# Redesigning a minibinder for steroid delta-isomerase

The target was steroid delta-isomerase from Actinomycetes.

Target sequence: MSTPTPDRIRTTVTEYLRRIEASSAAGIADLYTDTATVEDPVGSDVRKGREEILPLYAALESSRNKTELLTLKIAGNEAAFHFRVTSEVAGTEYVFEPIDVMTFDDDGRITSMRAFWSAPDASDS

Starting minibinder: SYKSVREFLAETSHGIRYKLDKKAAKESAGNKEKEEEAIKAILNLSEIILIEFPDYLTDKEKEEFLKRIENAKTAIEAFNIMEEMIDKIDKNMQ

Backbone model:
Amino acid sequence: MSTPTPDRIRTTVTEYLRRIEASSAAGIADLYTDTATVEDPVGSDVRKGREEILPLYAALESSRNKTELLTLKIAGNEAAFHFRVTSEVAGTEYVFEPIDVMTFDDDGRITSMRAFWSAPDASDS
Amino acid sequence: SYKSVREFLAETSHGIRYKLDKKAAKESAGNKEKEEEAIKAILNLSEIILIEFPDYLTDKEKEEFLKRIENAKTAIEAFNIMEEMIDKIDKNMQ
């Protein structure tokens, strides 16, 4: 198994954030492999494959979203990144600021994602 | 493997969205454009809840709840209908 370049990994992470901003649940799911897993937050039930992963992101379709990448570290076939999502519905905002850890295949698609957050890491405005 | 929709909301990012929708519903009162936007958000979350808990309402009940939410006159009414749906699912899970 080969390792994707850091540039490929950085591209996928950047595209993940851009697709959150685009409110595109299907577009986000397309970044994952067919057998990928998601644990969001860590400690919750693991989602496996597109059918289970897609609903996680579906709420984005009815909000306006902005993202900011705060820190990204890449090692081997993995990335850890801290980012902020500001979601807005009808003039009301909510801020979410997780740390995600992702693994990637050699084409730079996401094979697993684990999101680190808890209720204190999220707030409304 | 959640034992209720309430637990699901407390433990996942959909709870963040639930809180956002609740606040938006209250703050949209008297503004038709904001009311419509908040209703669409509530409808979207309601659809997600039904996907995550598909076995606790009949197809007819699901359709009727979604139609009532979509046709609500205010966002607060839509949110209250979603609350009713959640409560019915949770009762049926017990």

All structures and effects on binding described here were computed by a prediction model, not measured.

1. The mutant with phenylalanine in place of Arg17 was a keeper, predicted to bind better than the starting design. Arginine, on the binder's second helix, had rested against the target's Ala59 and hydrogen-bonded to its backbone and to Ser62. Phenylalanine gave up those bonds and lay against both Ala59 and Leu60, suggesting that this nonpolar patch suited a ring better than a charge. The mutant became the template, the best design so far and the base for further substitutions.

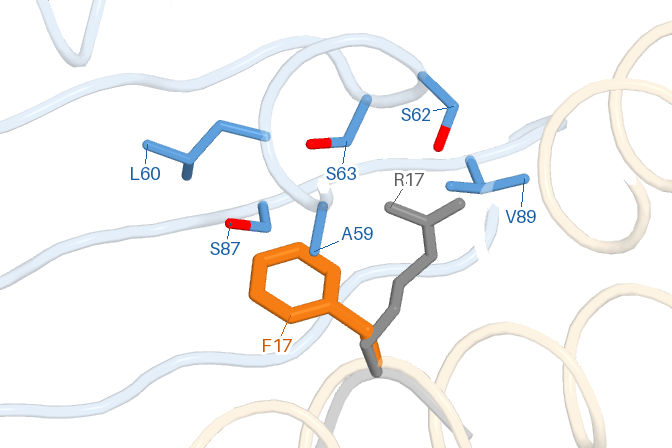
Phenylalanine (orange) in place of Arg17 (gray), with target residues in blue, including Ala59, Leu60 and Ser62. The close-ups each come from a single predicted structure, whose polar contacts are dashed; the text counts only contacts that most of the models share.

2. With valine in place of both Leu20 and Glu37, the modelled complex weakened. On the second helix, Val20 still touched the target's Val89 and Tyr94 but fell short of Ser87, Thr92 and Glu93. On the third, Val37 stayed against the target's Ala90 without glutamate's hydrogen bond to its backbone. Either loss could have mattered, and the template stood.

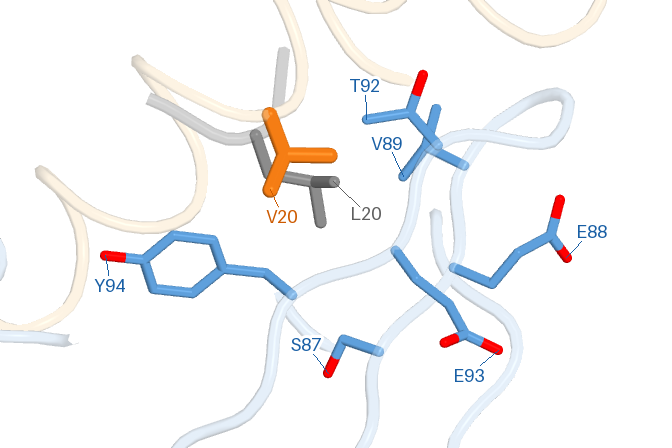
Valine in place of Leu20, with target residues including Ser87, Val89, Thr92 and Tyr94.

3. Arginine in place of both Lys23 and Ala38 probably impaired binding, according to the prediction. Arg23 traded lysine's salt bridge with the target's Asp124 for a hydrogen bond to the backbone of Glu93. Arg38 pressed on the target's Ala90, which alanine had only grazed. The lost charge pair and the added bulk were both plausible causes, and neither substitution was kept.

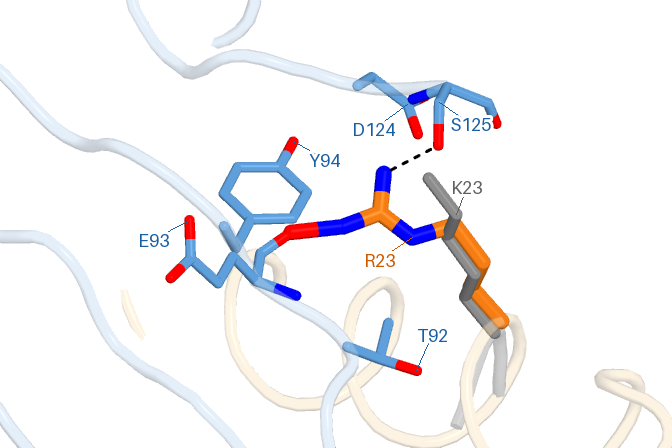
Arginine in place of Lys23, near the target's Thr92, Glu93 and Asp124.

4. Per the model, histidine in place of Ala24 probably impaired recognition of the target severely. Alanine's methyl group, on the second helix, had sat against the target's Val89. The mutant could not be placed reliably, so its contacts were unknown, but there may have been too little room for a ring.

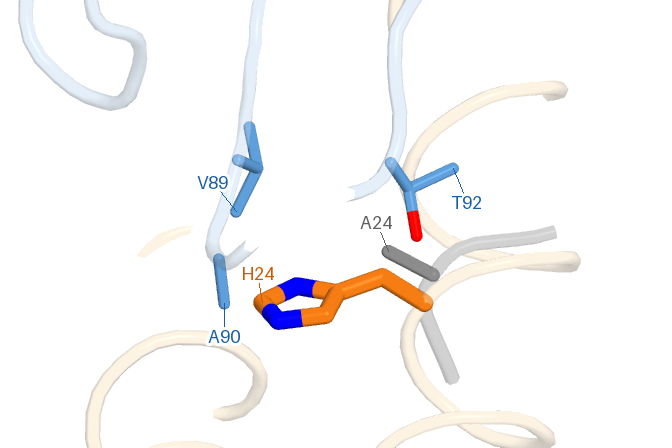
Histidine in place of Ala24, with the target's Val89, Ala90 and Thr92.

5. The mutant with tyrosine in place of the binder's Glu52 brought no predicted gain or loss. Glutamate, on the third helix, had formed a salt bridge with the target's Arg47. Tyrosine hydrogen-bonded to that arginine and leaned on both it and Pro55, while the binder's Tyr2 and His14 lost hydrogen bonds to the target backbone. The changes may have cancelled, and the template kept glutamate.

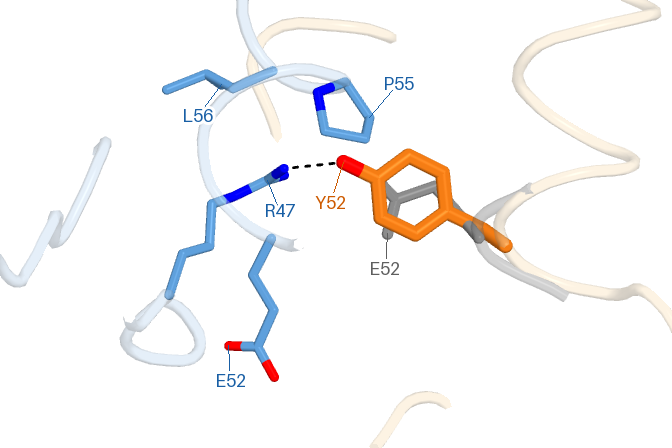
Tyrosine in place of the binder's Glu52, near the target's Arg47, Pro55 and Leu56.

6. Owing to alanine in place of Leu20 and phenylalanine in place of Ile48, the computed complex weakened sharply. Of leucine's broad footprint on the target's strands, alanine retained only Tyr94. On the third helix, Phe48 met the target's Pro55 and Leu56 instead of Ala58 and Ala59. Contacts shifted elsewhere too, hinting that less bulk on one helix and more on the other had changed how the binder sat.

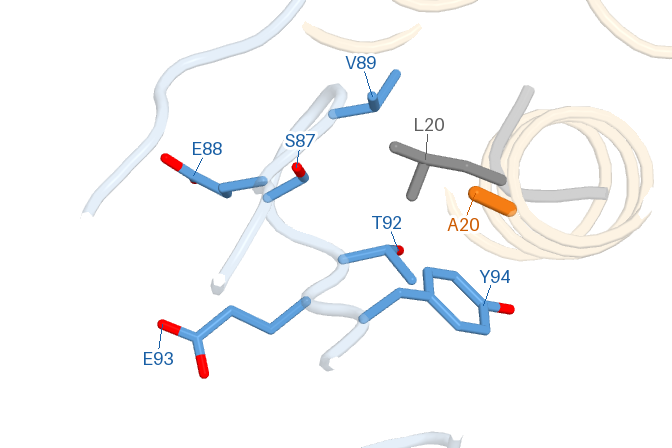
Alanine in place of Leu20, with target residues including Ser87, Val89, Thr92 and Tyr94.

7. Glutamate in place of both Lys19 and Ala24 was predicted to impair binding greatly. Glu19 lost lysine's hold on the target's Tyr94, while Glu24 spread from the target's Val89 onto Ala90 and Thr92. Added contact need not help, since burying a charge without a partner is costly. That reading fitted the earlier trouble with histidine at position 24, though Glu19 may have contributed.

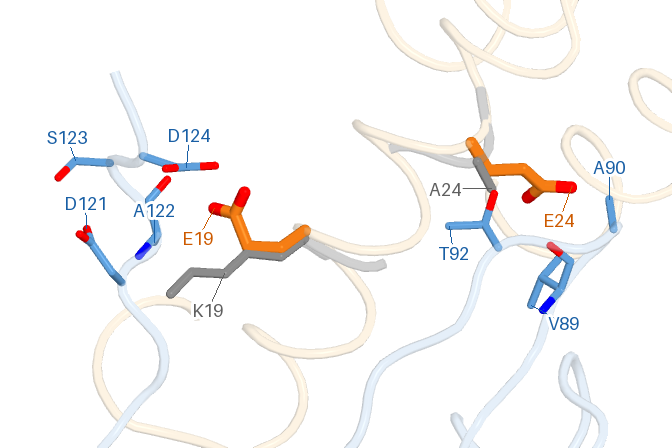
Glutamate in place of Lys19 and Ala24, with target residues including Val89, Ala90, Thr92 and Asp124.

8. Per the model, arginine in place of Tyr2 probably left recognition of the target intact. Tyrosine, in the binder's opening loop, had touched the target's Asp45 and hydrogen-bonded to its backbone, whereas arginine found no lasting partner. Those contacts apparently mattered little, and the template was unchanged.

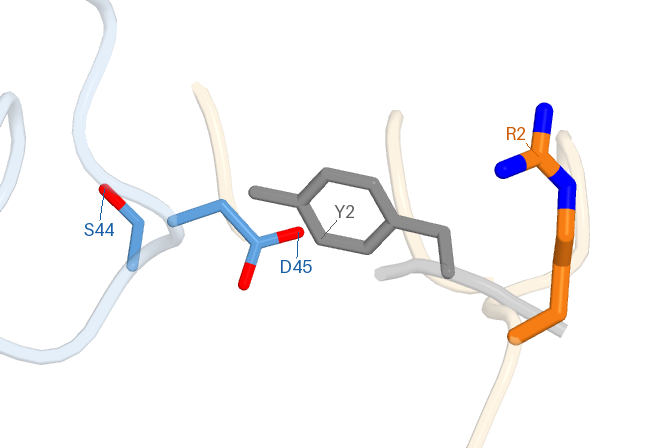
Arginine in place of Tyr2, with the target's Ser44 and Asp45.

9. The mutant with asparagine in place of Ala41 was dropped, with far worse predicted binding. This third-helix alanine had nestled against the target's Val89, as Ala24 did from the second helix. The model found no trustworthy arrangement for the mutant complex. A larger, polar side chain presumably fitted poorly against the valine.

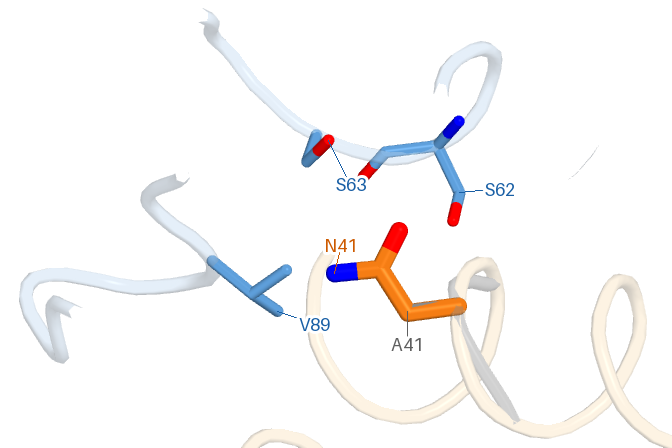
Asparagine in place of Ala41, laid onto the template's pose, with the target's Ser62, Ser63 and Val89.

10. With leucine in place of Lys19, the modelled complex held about as well as before. Both side chains lay against the target's Tyr94, which suggested that lysine served here through its hydrocarbon stem more than its charge. Lysine stayed in the template.

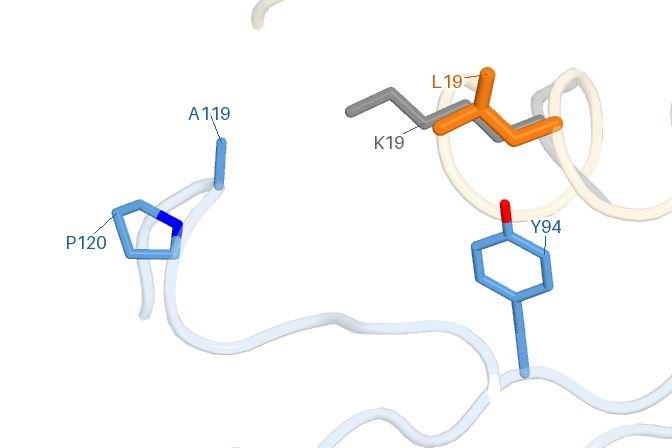
Leucine in place of Lys19, with the target's Tyr94, Ala119 and Pro120.

11. Leucine in place of Phe17 probably impaired binding, and the predicted loss was large. Leucine kept contact with the target's Ala59 but no longer reached Leu60. Being hydrophobic was evidently not enough at this position, where the ring's length and flat face seemed to matter.

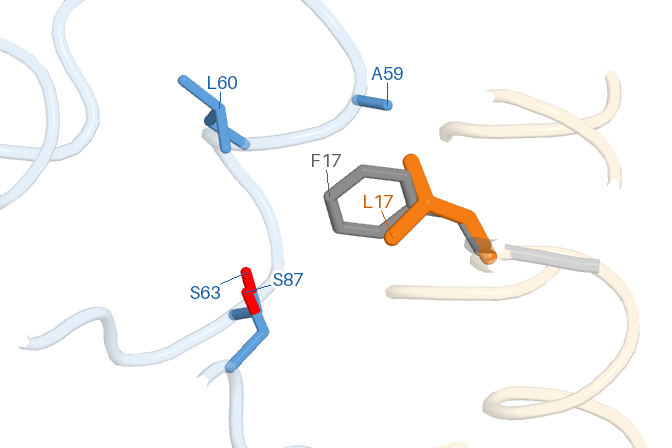
Leucine in place of Phe17, with the target's Ala59, Leu60, Ser63 and Ser87.

12. Per the model, arginine in place of Lys19 probably left recognition of the target as it was. Where lysine had rested on the target's Tyr94, arginine only brushed that residue and Asp124. A snug fit at position 19 therefore looked dispensable, and the template stood.

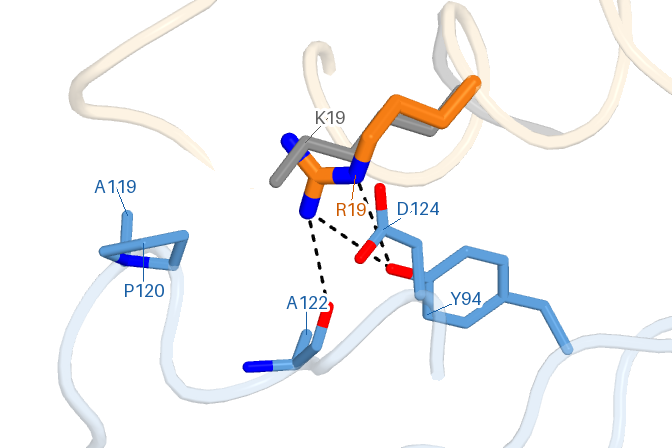
Arginine in place of Lys19, with target residues including Tyr94, Ala122 and Asp124.

13. The mutant with arginine in place of Lys34 showed neither gain nor loss in computed binding, and was set aside. Both residues reached from the third helix to Ala90, in a target loop. One long, positively charged side chain appeared to serve as well as the other.

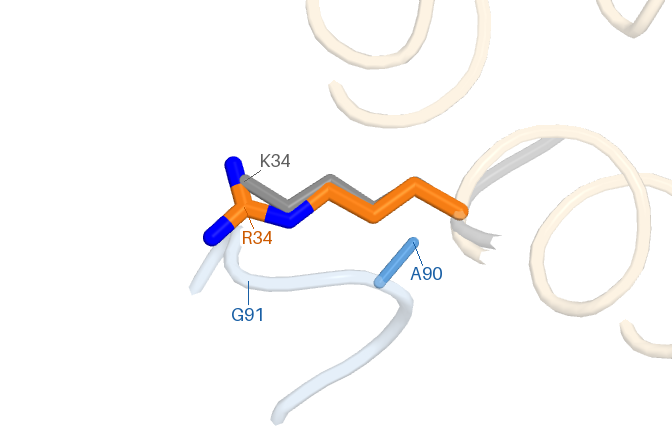
Arginine in place of Lys34, with the target's Ala90 and Gly91.

14. With tyrosine in place of Phe17 and isoleucine in place of Glu37, the predicted complex remained about as strong. Tyr17 stayed on the target's Ala59, lost Leu60 and hydrogen-bonded to Ser87. Ile37 gave up the hydrogen bond to the target's Ala90 but still touched it, and removed a negative charge from beside the target's Glu88. Neither was adopted. Unless their effects offset each other, position 37 tolerated a branched nonpolar residue, making Val20 the likelier problem in the second mutant.

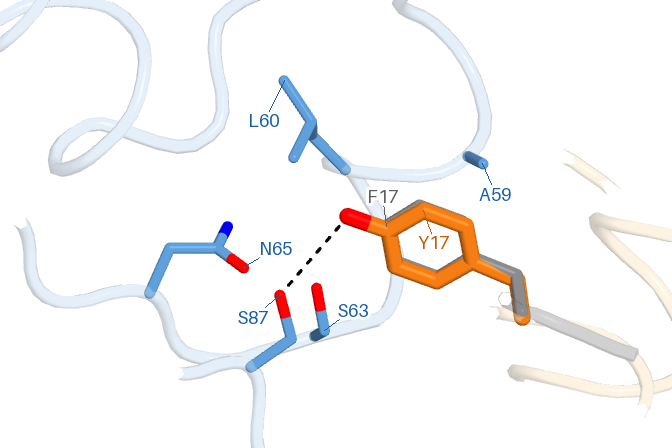
Tyrosine in place of Phe17, with target residues including Ala59, Leu60 and Ser87.

15. Histidine in place of Lys40 probably made no difference to modelled binding. Lysine, on the third helix, had scarcely reached the target's Ser62, and histidine settled against it. Covering a little more of a small polar residue seemed to offer little, so lysine remained.

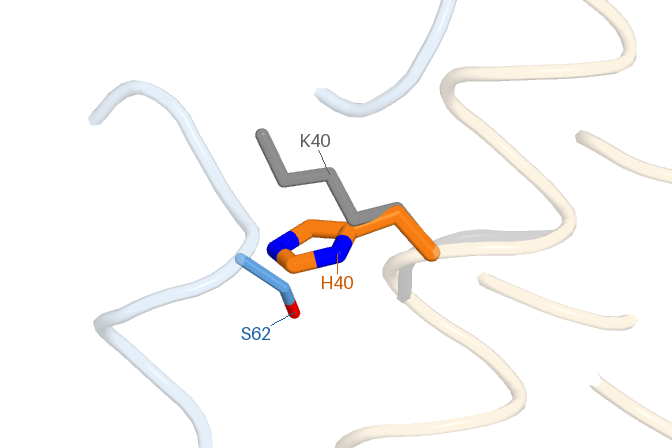
Histidine in place of Lys40, with the target's Ser62.

16. Per the model, glutamate in place of Ile48 probably impaired recognition of the target. Isoleucine had covered Ala58 and Ala59 on a target helix. Glutamate touched only Ala58, and the binder's Asn44 lost its hydrogen bond to the target's Ser62. A carboxylate was likely a poor match for those alanine methyl groups.

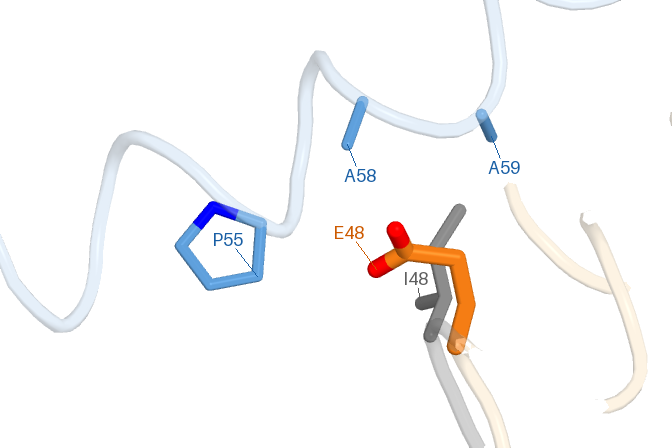
Glutamate in place of Ile48, with the target's Pro55, Ala58 and Ala59.

17. The mutant with asparagine in place of Leu20 and glutamine in place of Ala24 was dropped, as it was expected to bind far worse. Both original residues had made nonpolar contact with the target's Val89, and leucine had extended across to Tyr94. No dependable pose emerged to separate the substitutions, but polar amides plausibly suited this surface badly.

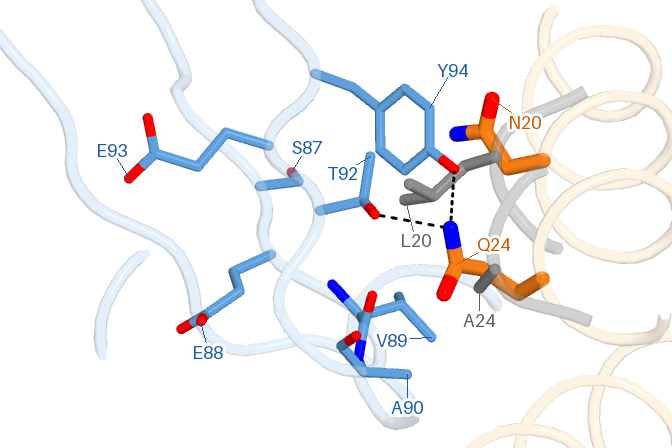
Asparagine in place of Leu20 and glutamine in place of Ala24, with target residues including Val89, Thr92 and Tyr94.

18. Owing to proline in place of Ser13 and arginine in place of Glu27, the modelled complex strengthened, and both were kept. On the second helix, Pro13 preserved serine's contact with the target's Trp117 and added Asp40 and Leu56. Arg27 lay against the target's Thr92, to which glutamate had hydrogen-bonded. Proline's ring may have filled spare room, and the charge reversal may have suited an acidic target, but neither was tested alone.

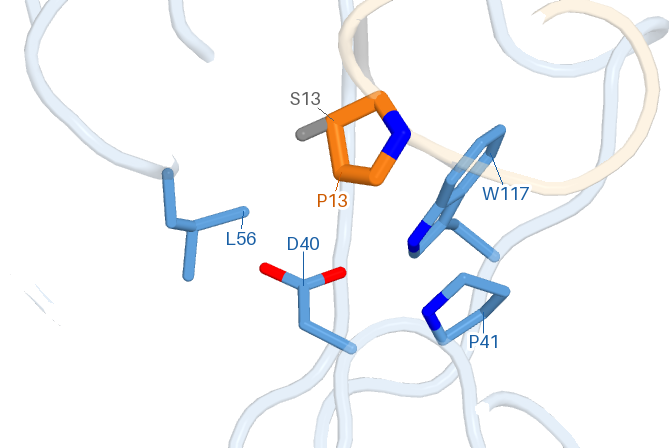
Proline in place of Ser13, with the target's Asp40, Pro41, Leu56 and Trp117.

That mutant was the best design overall. It carried Pro13, Phe17 and Arg27, had a confidently modelled interface, and was predicted to bind far better than the starting design.

Final sequence: SYKSVREFLAETPHGIFYKLDKKAAKRSAGNKEKEEEAIKAILNLSEIILIEFPDYLTDKEKEEFLKRIENAKTAIEAFNIMEEMIDKIDKNMQ

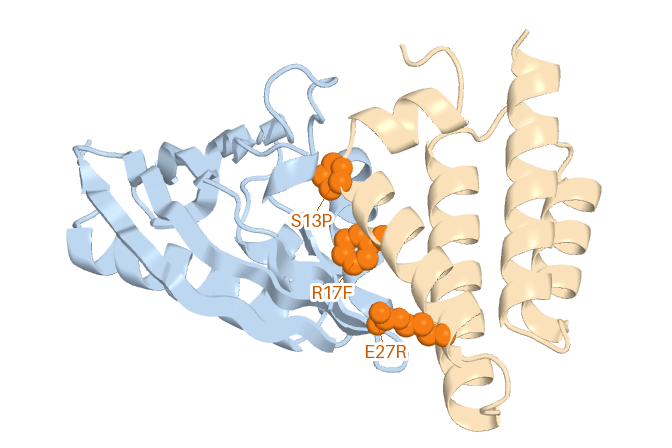
The final complex, with the target in pale blue, the binder in pale orange and the side chains that differ from the start as orange spheres.

Against this target, the predictions favored a closely fitted nonpolar face on the binder's second and third helices. Position 17 did best with an aromatic ring beside the target's Ala59 and Leu60, and position 48 with isoleucine over the target's Ala58 and Ala59. Leucine at 20 spanned the target's strands from Val89 to Tyr94, while small alanines at 24 and 41 accommodated Val89. Proline at 13 and arginine at 27 were favored as a pair.

The binder's Ile16 also met the target's Tyr94, Phe96 and Trp117, and the binder's His14 and Asn44 supplied hydrogen bonds, though none of these was varied. Binder positions 2, 19, 34, 40 and 52 accepted the single substitutions tried without predicted benefit.

The predictions disfavored larger or polar residues at 24 and 41, leucine at 17 and a negative charge at 48. On the evidence of paired substitutions only, they also argued against shortening Leu20 and against placing arginines at both 23 and 38.